Designing a minibinder against 6-carboxy-5,6,7,8-tetrahydropterin synthase

An arginine in a surface loop marks this site, offering both a positive charge and a long stem to lean against. It belongs to 6-carboxy-5,6,7,8-tetrahydropterin synthase from unclassified Candidatus Hydrogenedentes, and the sequence may cover just one domain. All structures and binding outcomes here are computed, and none is measured.

Target: MWQTIKIIDFSYGHRLLNYEGPCSQPHGHNGRIEIVCESNILNESGMIMDFSKIKSIIKKFVDDNWDHKMLLKREDPLLNYFLEKGEKVFVMDENPTAEILARYLFYFAKKQNLPIVEIRFHETLSSIACYRED

Starting binder, 94 residues: GETVELPDNMTEEELKKLLELLLKEKGAKDVELKQALRLKRKFNGHPIYFLYFKVKYEDDEFPFAAQALIFVDKDGKVRADVSDSSRGPYSLTV

Backbone model:
Amino acid sequence: MWQTIKIIDFSYGHRLLNYEGPCSQPHGHNGRIEIVCESNILNESGMIMDFSKIKSIIKKFVDDNWDHKMLLKREDPLLNYFLEKGEKVFVMDENPTAEILARYLFYFAKKQNLPIVEIRFHETLSSIACYRED
Amino acid sequence: GETVELPDNMTEEELKKLLELLLKEKGAKDVELKQALRLKRKFNGHPIYFLYFKVKYEDDEFPFAAQALIFVDKDGKVRADVSDSSRGPYSLTV
């Protein structure tokens, strides 16, 4: 069994609705995503999948949707405020926690036919949320 | 087809129908509008709508979350800039 890990960095803002703590105020992170793929079969070139293809698929999603954007739960009263200021937002059904973002990206990658087994989302240098299916 | 307009006073029902029309070319089979906002600011004298919705495409078993800005472009056509959790971002006009 072979495993590959592709790493993508980006910057985002968020805040968590109905939460007591520092994340209740809008703030930013330099996020790091680890895309973990596995296979017991390699292609003709000896790869699970070309790292450049993994990068192009995931980096495009991140650049288009999350990078330099404010991530908000759809019920967040700040949504209208950011939209009226012309700020770029990404809206979701749940609080945009590291755990929820990891799961979101996992299923996006799976829909794109990556042999994905895990997403590791680094919210900070020391705080990492992981999502995988069993 | 008919000329599509984007007036200031669209109801959520009308916005859902507009969204369905716009997404037809992408094979959207079912659209559930979850949230609609009309911005106070305008673009080229026309309204801007923000929509958050669930969409099920012909080839999909389950619906996926998406959001769109809908506005009138420089050519006078109604345009939606869509960010879709399953298909990635795209733009549509009518």
């Amino acid at each position: 069994m072979w495993q590959t890990i592709k790493i993508i960095d980006f910057s985002y803002g968020h805040r968590l609705l109905n939460y007591e703590g520092p994340c209740s105020q809008p703030h930013g992170h330099n996020g790091r995503i680890e895309i973990v793929c596995e296979s017991n079969i390699l292609n003709e070139s000896g790869m699970i999948m070309d790292f450049s293809k993994i990068k192009s698929i995931i980096k495009k999603f991140v650049d288009d949707n999350w990078d330099h954007k404010m991530l908000l739960k759809r019920e967040d009263p700040l949504l209208n405020y950011f939209l009226e200021k012309g700020e770029k937002v990404f809206v979701m059904d749940e609080n945009p926690t590291a755990e929820i973002l990891a799961r979101y990206l996992f299923y996006f990658a799976k829909k794109q036919n990556l042999p994905i087994v895990e997403i590791r989302f680094h919210e900070t240098l020391s705080s990492i949320a992981c999502y995988r299916e069993d | 087809g008919e000329t599509v307009e984007l007036p200031d006073n669209m109801t959520e029902e009308e916005l859902k129908k507009l969204l369905e029309l716009l997404l037809k070319e992408k094979g959207a089979k079912d659209v559930e509008l979850k949230q609609a906002l009309r911005l106070k600011r305008k673009f080229n004298g026309h309204p801007i709508y923000f929509l958050y919705f669930k969409v099920k495409y012909e080839d999909d078993e389950f619906p996926f979350a998406a959001q769109a800005l809908i506005f009138v472009d420089k050519d006078g056509k109604v345009r939606a800039d869509v960010s879709d959790s399953s298909r990635g971002p795209y733009s549509l006009t009518v």

Each design makes one edit to the binder and is compared with the best design so far, initially the starting one.

Would I regret ordering leucine 39 to glutamate? Prediction: probably; binding gets far worse. The binder's Leu39 sits in a loop against the target's Leu83 and Glu84. With glutamate, no reliable complex emerges, plausibly because a negative charge suits neither a greasy neighbour nor an acidic one.

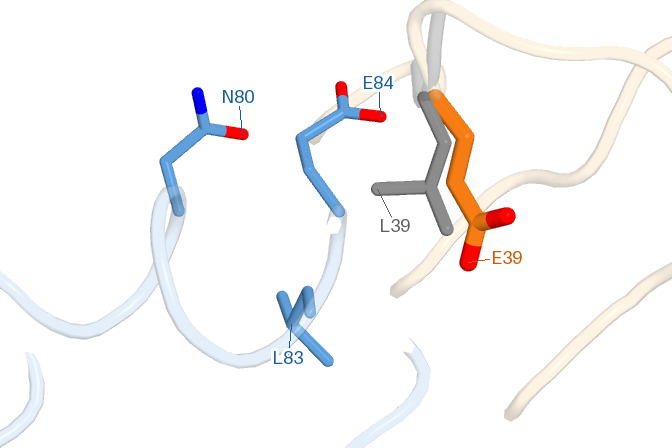
Leucine 39 to glutamate, overlaid on the earlier pose near target Asn80, Leu83 and Glu84, with the old side chain gray, the new one orange and target residues blue. Throughout, dashed lines are the polar contacts of just the one model drawn; the text follows the consensus of the predictions, so the two can differ.

What does arginine 41 to alanine do to affinity? Prediction: it reduces it sharply. In the same binder loop, Arg41 hydrogen-bonds to the backbone of target Leu83 and lies against Glu84. Alanine lacks that reach, which may be why the binder can no longer be placed with confidence.

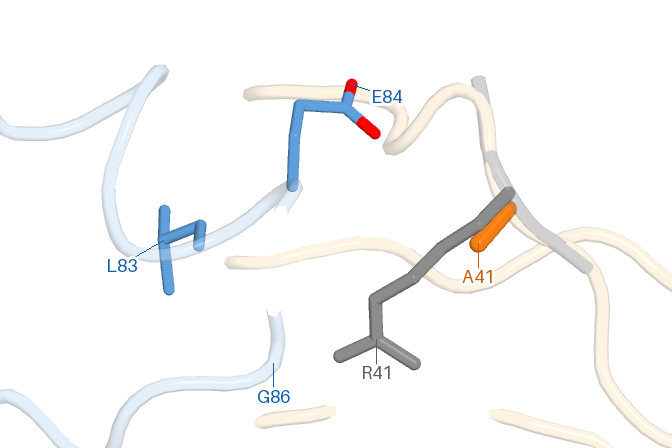
Arginine 41 to alanine, overlaid on the earlier pose near target Leu83, Glu84 and Gly86.

Is aspartate 60 to glutamine affinity-enhancing, reducing or neutral? Prediction: strongly affinity-reducing. From another loop, the binder's Asp60 forms a salt bridge with target Lys111. Neutral glutamine cannot pair charges, a likely reason that its placement on the target is uncertain.

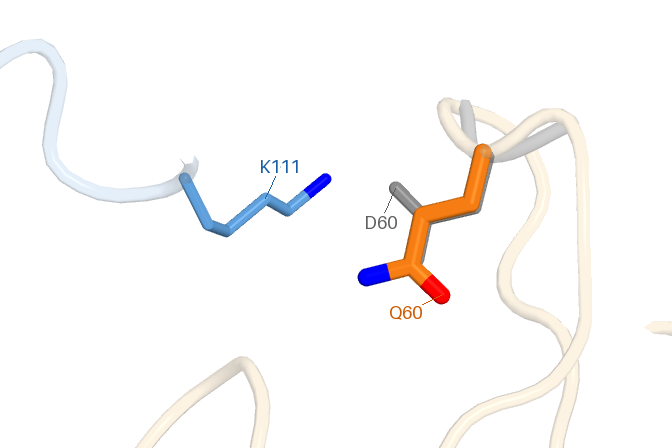
Aspartate 60 to glutamine, overlaid on the earlier pose near target Lys111.

What is the call on phenylalanine 64 to isoleucine: keep, cut or indifferent? Prediction: indifferent; binding is about flat. Phe64, in the binder's third strand, rests against target Lys111, which isoleucine only grazes. That contact seems dispensable here, but without a gain, phenylalanine stays.

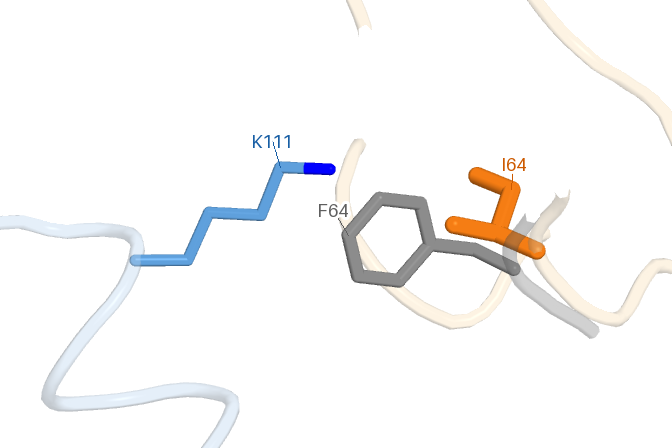
Phenylalanine 64 to isoleucine, near target Lys111.

Is phenylalanine 50 to isoleucine an order I'd regret? Prediction: probably; binding is much poorer. From the binder's second strand, Phe50 covers target Leu83 and Val91. Isoleucine is also hydrophobic, yet gives no dependable binding mode, suggesting that size or shape matters too.

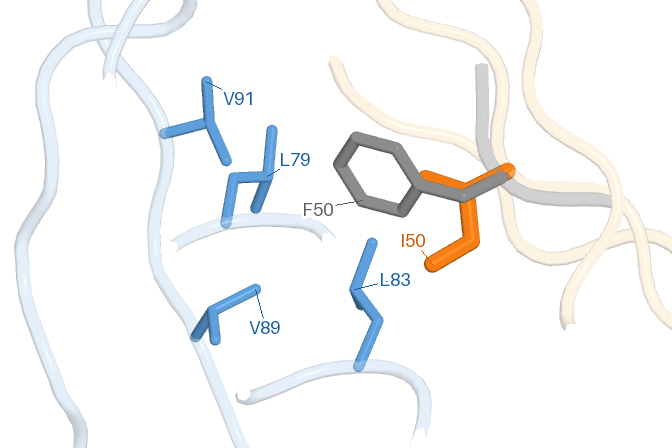
Phenylalanine 50 to isoleucine, overlaid on the earlier pose near target Leu79, Leu83, Val89 and Val91.

A basic question: what does arginine 38 to isoleucine do to affinity? Prediction: it leaves it much the same. In the binder's first strand, either side chain merely brushes target Glu84, so the chemistry probably matters little. Arginine remains.

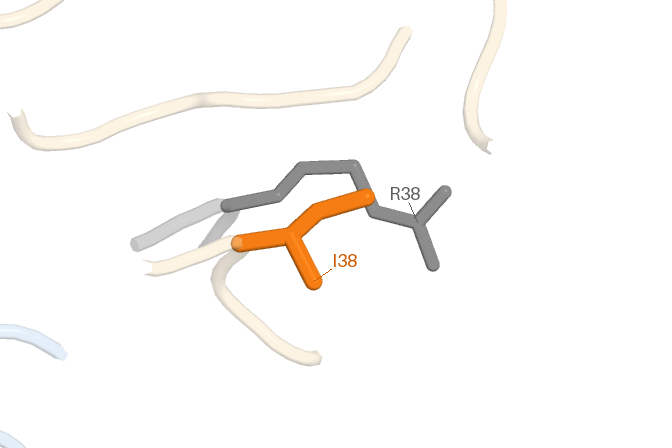
Arginine 38 to isoleucine, with no target residue near enough to draw.

How should serine 83 to glutamine be classed: enhancing, reducing or neutral? Prediction: affinity-enhancing. Ser83, in the binder's fourth strand, hydrogen-bonds to target Asn65. Glutamine keeps that bond and also reaches the backbone of target Asp64, so its length probably helps. Elsewhere, binder Lys34 gains a backbone hydrogen bond to target Arg74. This becomes the best design so far.

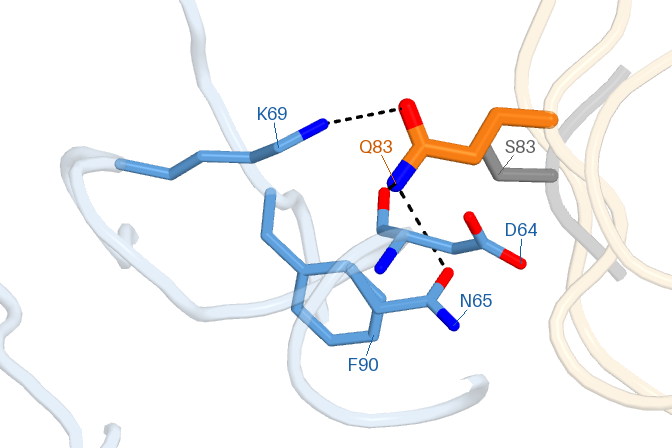
Serine 83 to glutamine, near target Asp64, Asn65, Lys69 and Phe90.

Keep, cut or indifferent on glutamine 35 to methionine? Prediction: cut; binding worsens greatly. Gln35, in the binder's first strand, lies along target Arg74 and hydrogen-bonds to its backbone. Methionine has similar length but no amide, and the modelled complex becomes unreliable, pointing to a need for the polar tip.

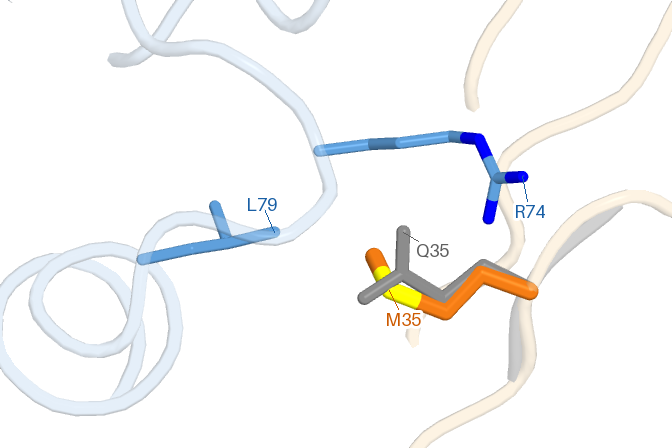
Glutamine 35 to methionine, overlaid on the earlier pose near target Arg74 and Leu79.

Would ordering tyrosine 52 to phenylalanine be cause for regret? Prediction: probably; binding falls a long way. Tyr52, in the binder's second strand, nestles among target Arg74, Val91, Met92 and Asp93. Phenylalanine preserves that packing but loses the hydrogen bond to Asp93, so the hydroxyl appears to be the crucial difference.

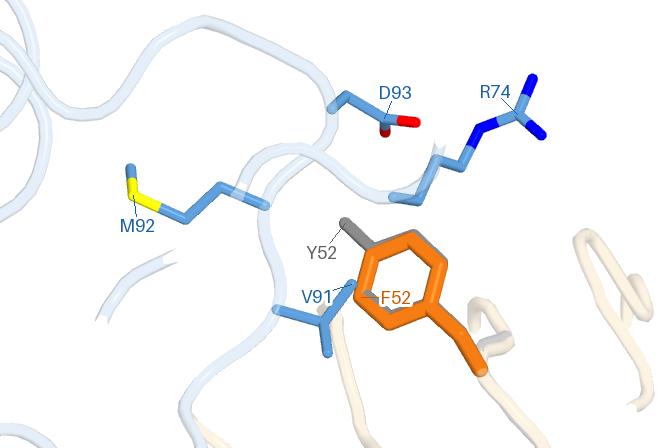
Tyrosine 52 to phenylalanine, near target Arg74, Val91, Met92 and Asp93.

What happens to affinity with glutamine 67 to leucine? Prediction: it drops steeply. Gln67, in the binder's third strand, hydrogen-bonds to the backbone of target Val89 and Val91. Leucine finds no convincing fit. Although valines are greasy, their exposed backbone is polar and presumably needs a polar partner.

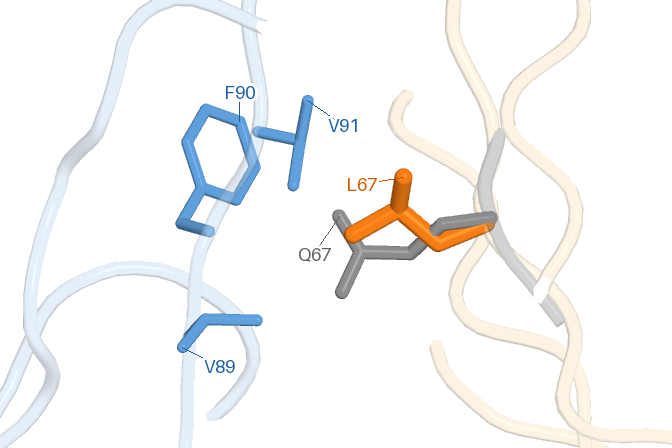
Glutamine 67 to leucine, overlaid on the earlier pose near target Val89, Phe90 and Val91.

Does alanine 65 to glutamine count as enhancing, reducing or neutral? Prediction: roughly affinity-neutral. Ala65, in that same binder strand, hardly meets target Tyr104. Glutamine presses against Phe90 and Tyr104 and hydrogen-bonds to the backbone of Val91, while binder Phe64 gains contact with target Tyr107 and Phe108. The richer contacts don't explain the flat result, and alanine stays.

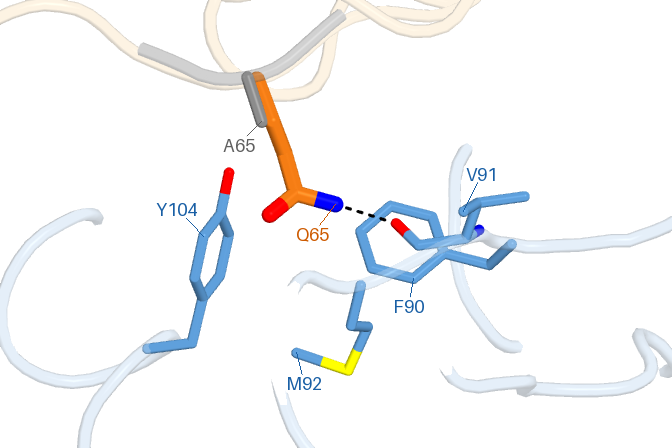
Alanine 65 to glutamine, near target Phe90, Val91, Met92 and Tyr104.

Is glutamine 83 to methionine a keep, a cut or a toss-up? Prediction: a toss-up; binding hardly moves. The binder trades its hydrogen bonds to target Asp64 and Asn65 for packing against Asn65 and Phe90. Since both long side chains serve, reach may matter more here than polarity. Glutamine is retained.

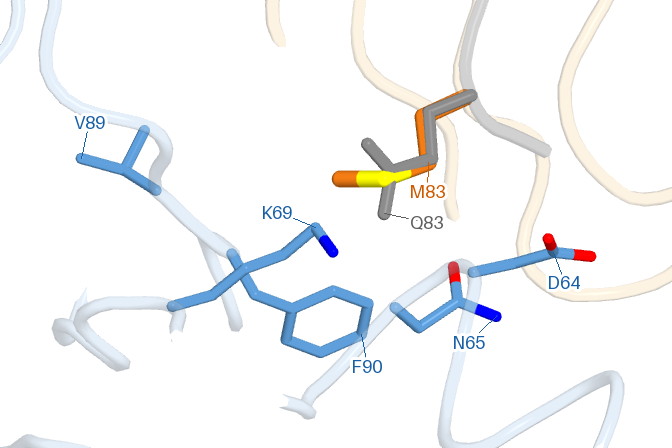
Glutamine 83 to methionine, near target Asp64, Asn65, Lys69, Val89 and Phe90.

Might I regret glutamine 67 to alanine? Prediction: probably; binding is far weaker. The binder again loses the amide that bonds to the backbone of target Val89 and Val91, and its position becomes doubtful. Small alanine suffers as leucine does, which implicates the missing hydrogen bonds more than crowding.

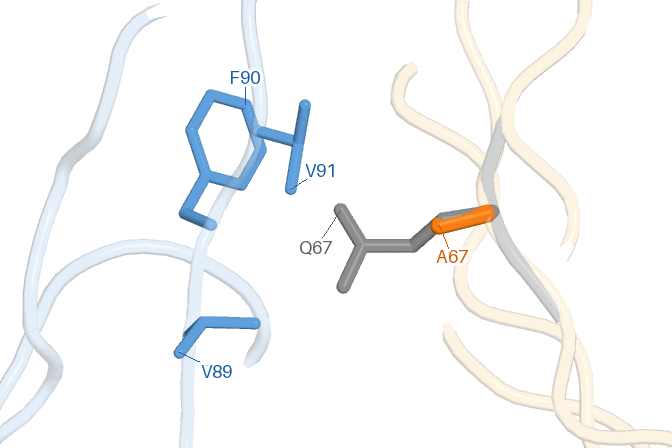
Glutamine 67 to alanine, overlaid on the earlier pose near target Val89, Phe90 and Val91.

How does phenylalanine 50 to leucine affect affinity? Prediction: it lowers it greatly. Like isoleucine, leucine yields no trustworthy complex. Together they suggest that the binder needs the broad, flat ring over the patch around target Leu83 and Val91.

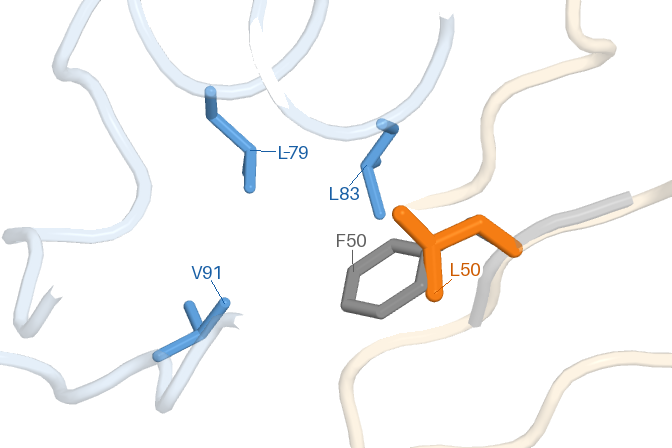
Phenylalanine 50 to leucine, overlaid on the earlier pose near target Leu79, Leu83 and Val91.

Which category fits leucine 37 to glutamine: enhancing, reducing or neutral? Prediction: affinity-enhancing. Leu37, in the binder's first strand, touches target Leu79, whereas glutamine hydrogen-bonds to Asn80, a natural pairing of amides. Binder Tyr52 also gains a bond to the backbone of target Asp93, and binder Phe62 meets target Tyr104 and Tyr107. Binder Leu39 and Phe50 lose contact with target Glu84 and Val91, respectively. The benefit may come from both the new bond and this resettling. The edit joins Gln83 in the best design so far.

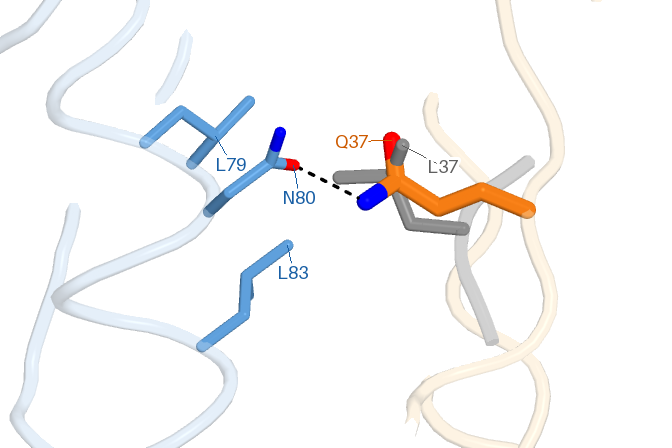
Leucine 37 to glutamine, near target Leu79, Asn80 and Leu83.

What about aspartate 84 to glycine: keep, cut or indifferent? Prediction: cut; binding worsens considerably. Asp84, in the binder's fourth strand, only skims target Asn65, while glycine makes backbone hydrogen bonds to Asn65 and Tyr104. Binder Leu39, Phe50 and Gln67 gain packing too, but Phe62, Phe64 and Ala65 lose contacts with target Tyr104. That loss, or glycine's tendency to loosen a strand, could outweigh the gains.

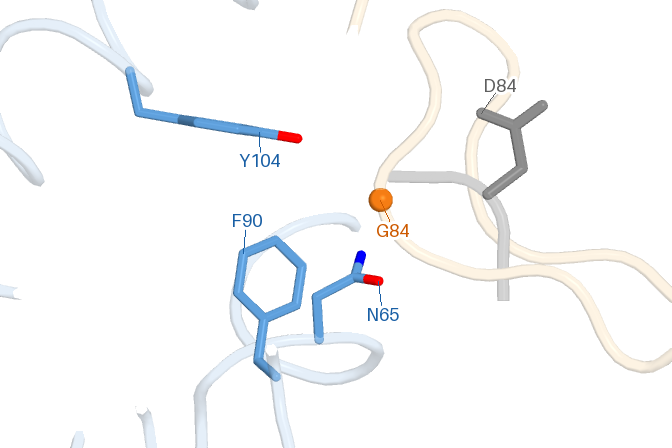
Aspartate 84 to glycine, near target Asn65, Phe90 and Tyr104.

The best design overall combines serine 83 to glutamine with leucine 37 to glutamine. It is predicted to bind far better than the starting binder, with a confidently modelled interface.

Final binder: GETVELPDNMTEEELKKLLELLLKEKGAKDVELKQAQRLKRKFNGHPIYFLYFKVKYEDDEFPFAAQALIFVDKDGKVRADVQDSSRGPYSLTV

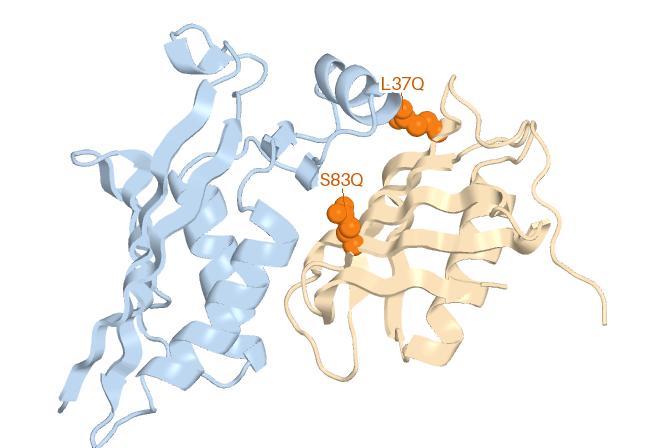
The final complex, with the target pale blue, the binder pale orange and the side chains changed from the start as orange spheres.

For this target, the predictions favor polar side chains that reach exposed backbone: binder Gln35 at target Arg74, Arg41 at Leu83 and Glu84, and Gln67 at Val89 and Val91. They favor the binder's Tyr52, hydroxyl included, beside target Asp93, and a negative charge at binder position 60 opposite target Lys111. Over target Leu83, the binder does best with hydrophobic Leu39 and aromatic Phe50. The predicted gains come from an amide at binder position 37, facing target Asn80, and a long side chain at 83, glutamine or methionine, near target Asn65.

Binder positions 38, 64 and 65 tolerate the substitutions tried. The predictions argue against removing the polar anchors, putting an acid at 39, replacing the ring at 50 with a branched chain, or placing glycine at 84. New contacts alone do not ensure better predicted binding.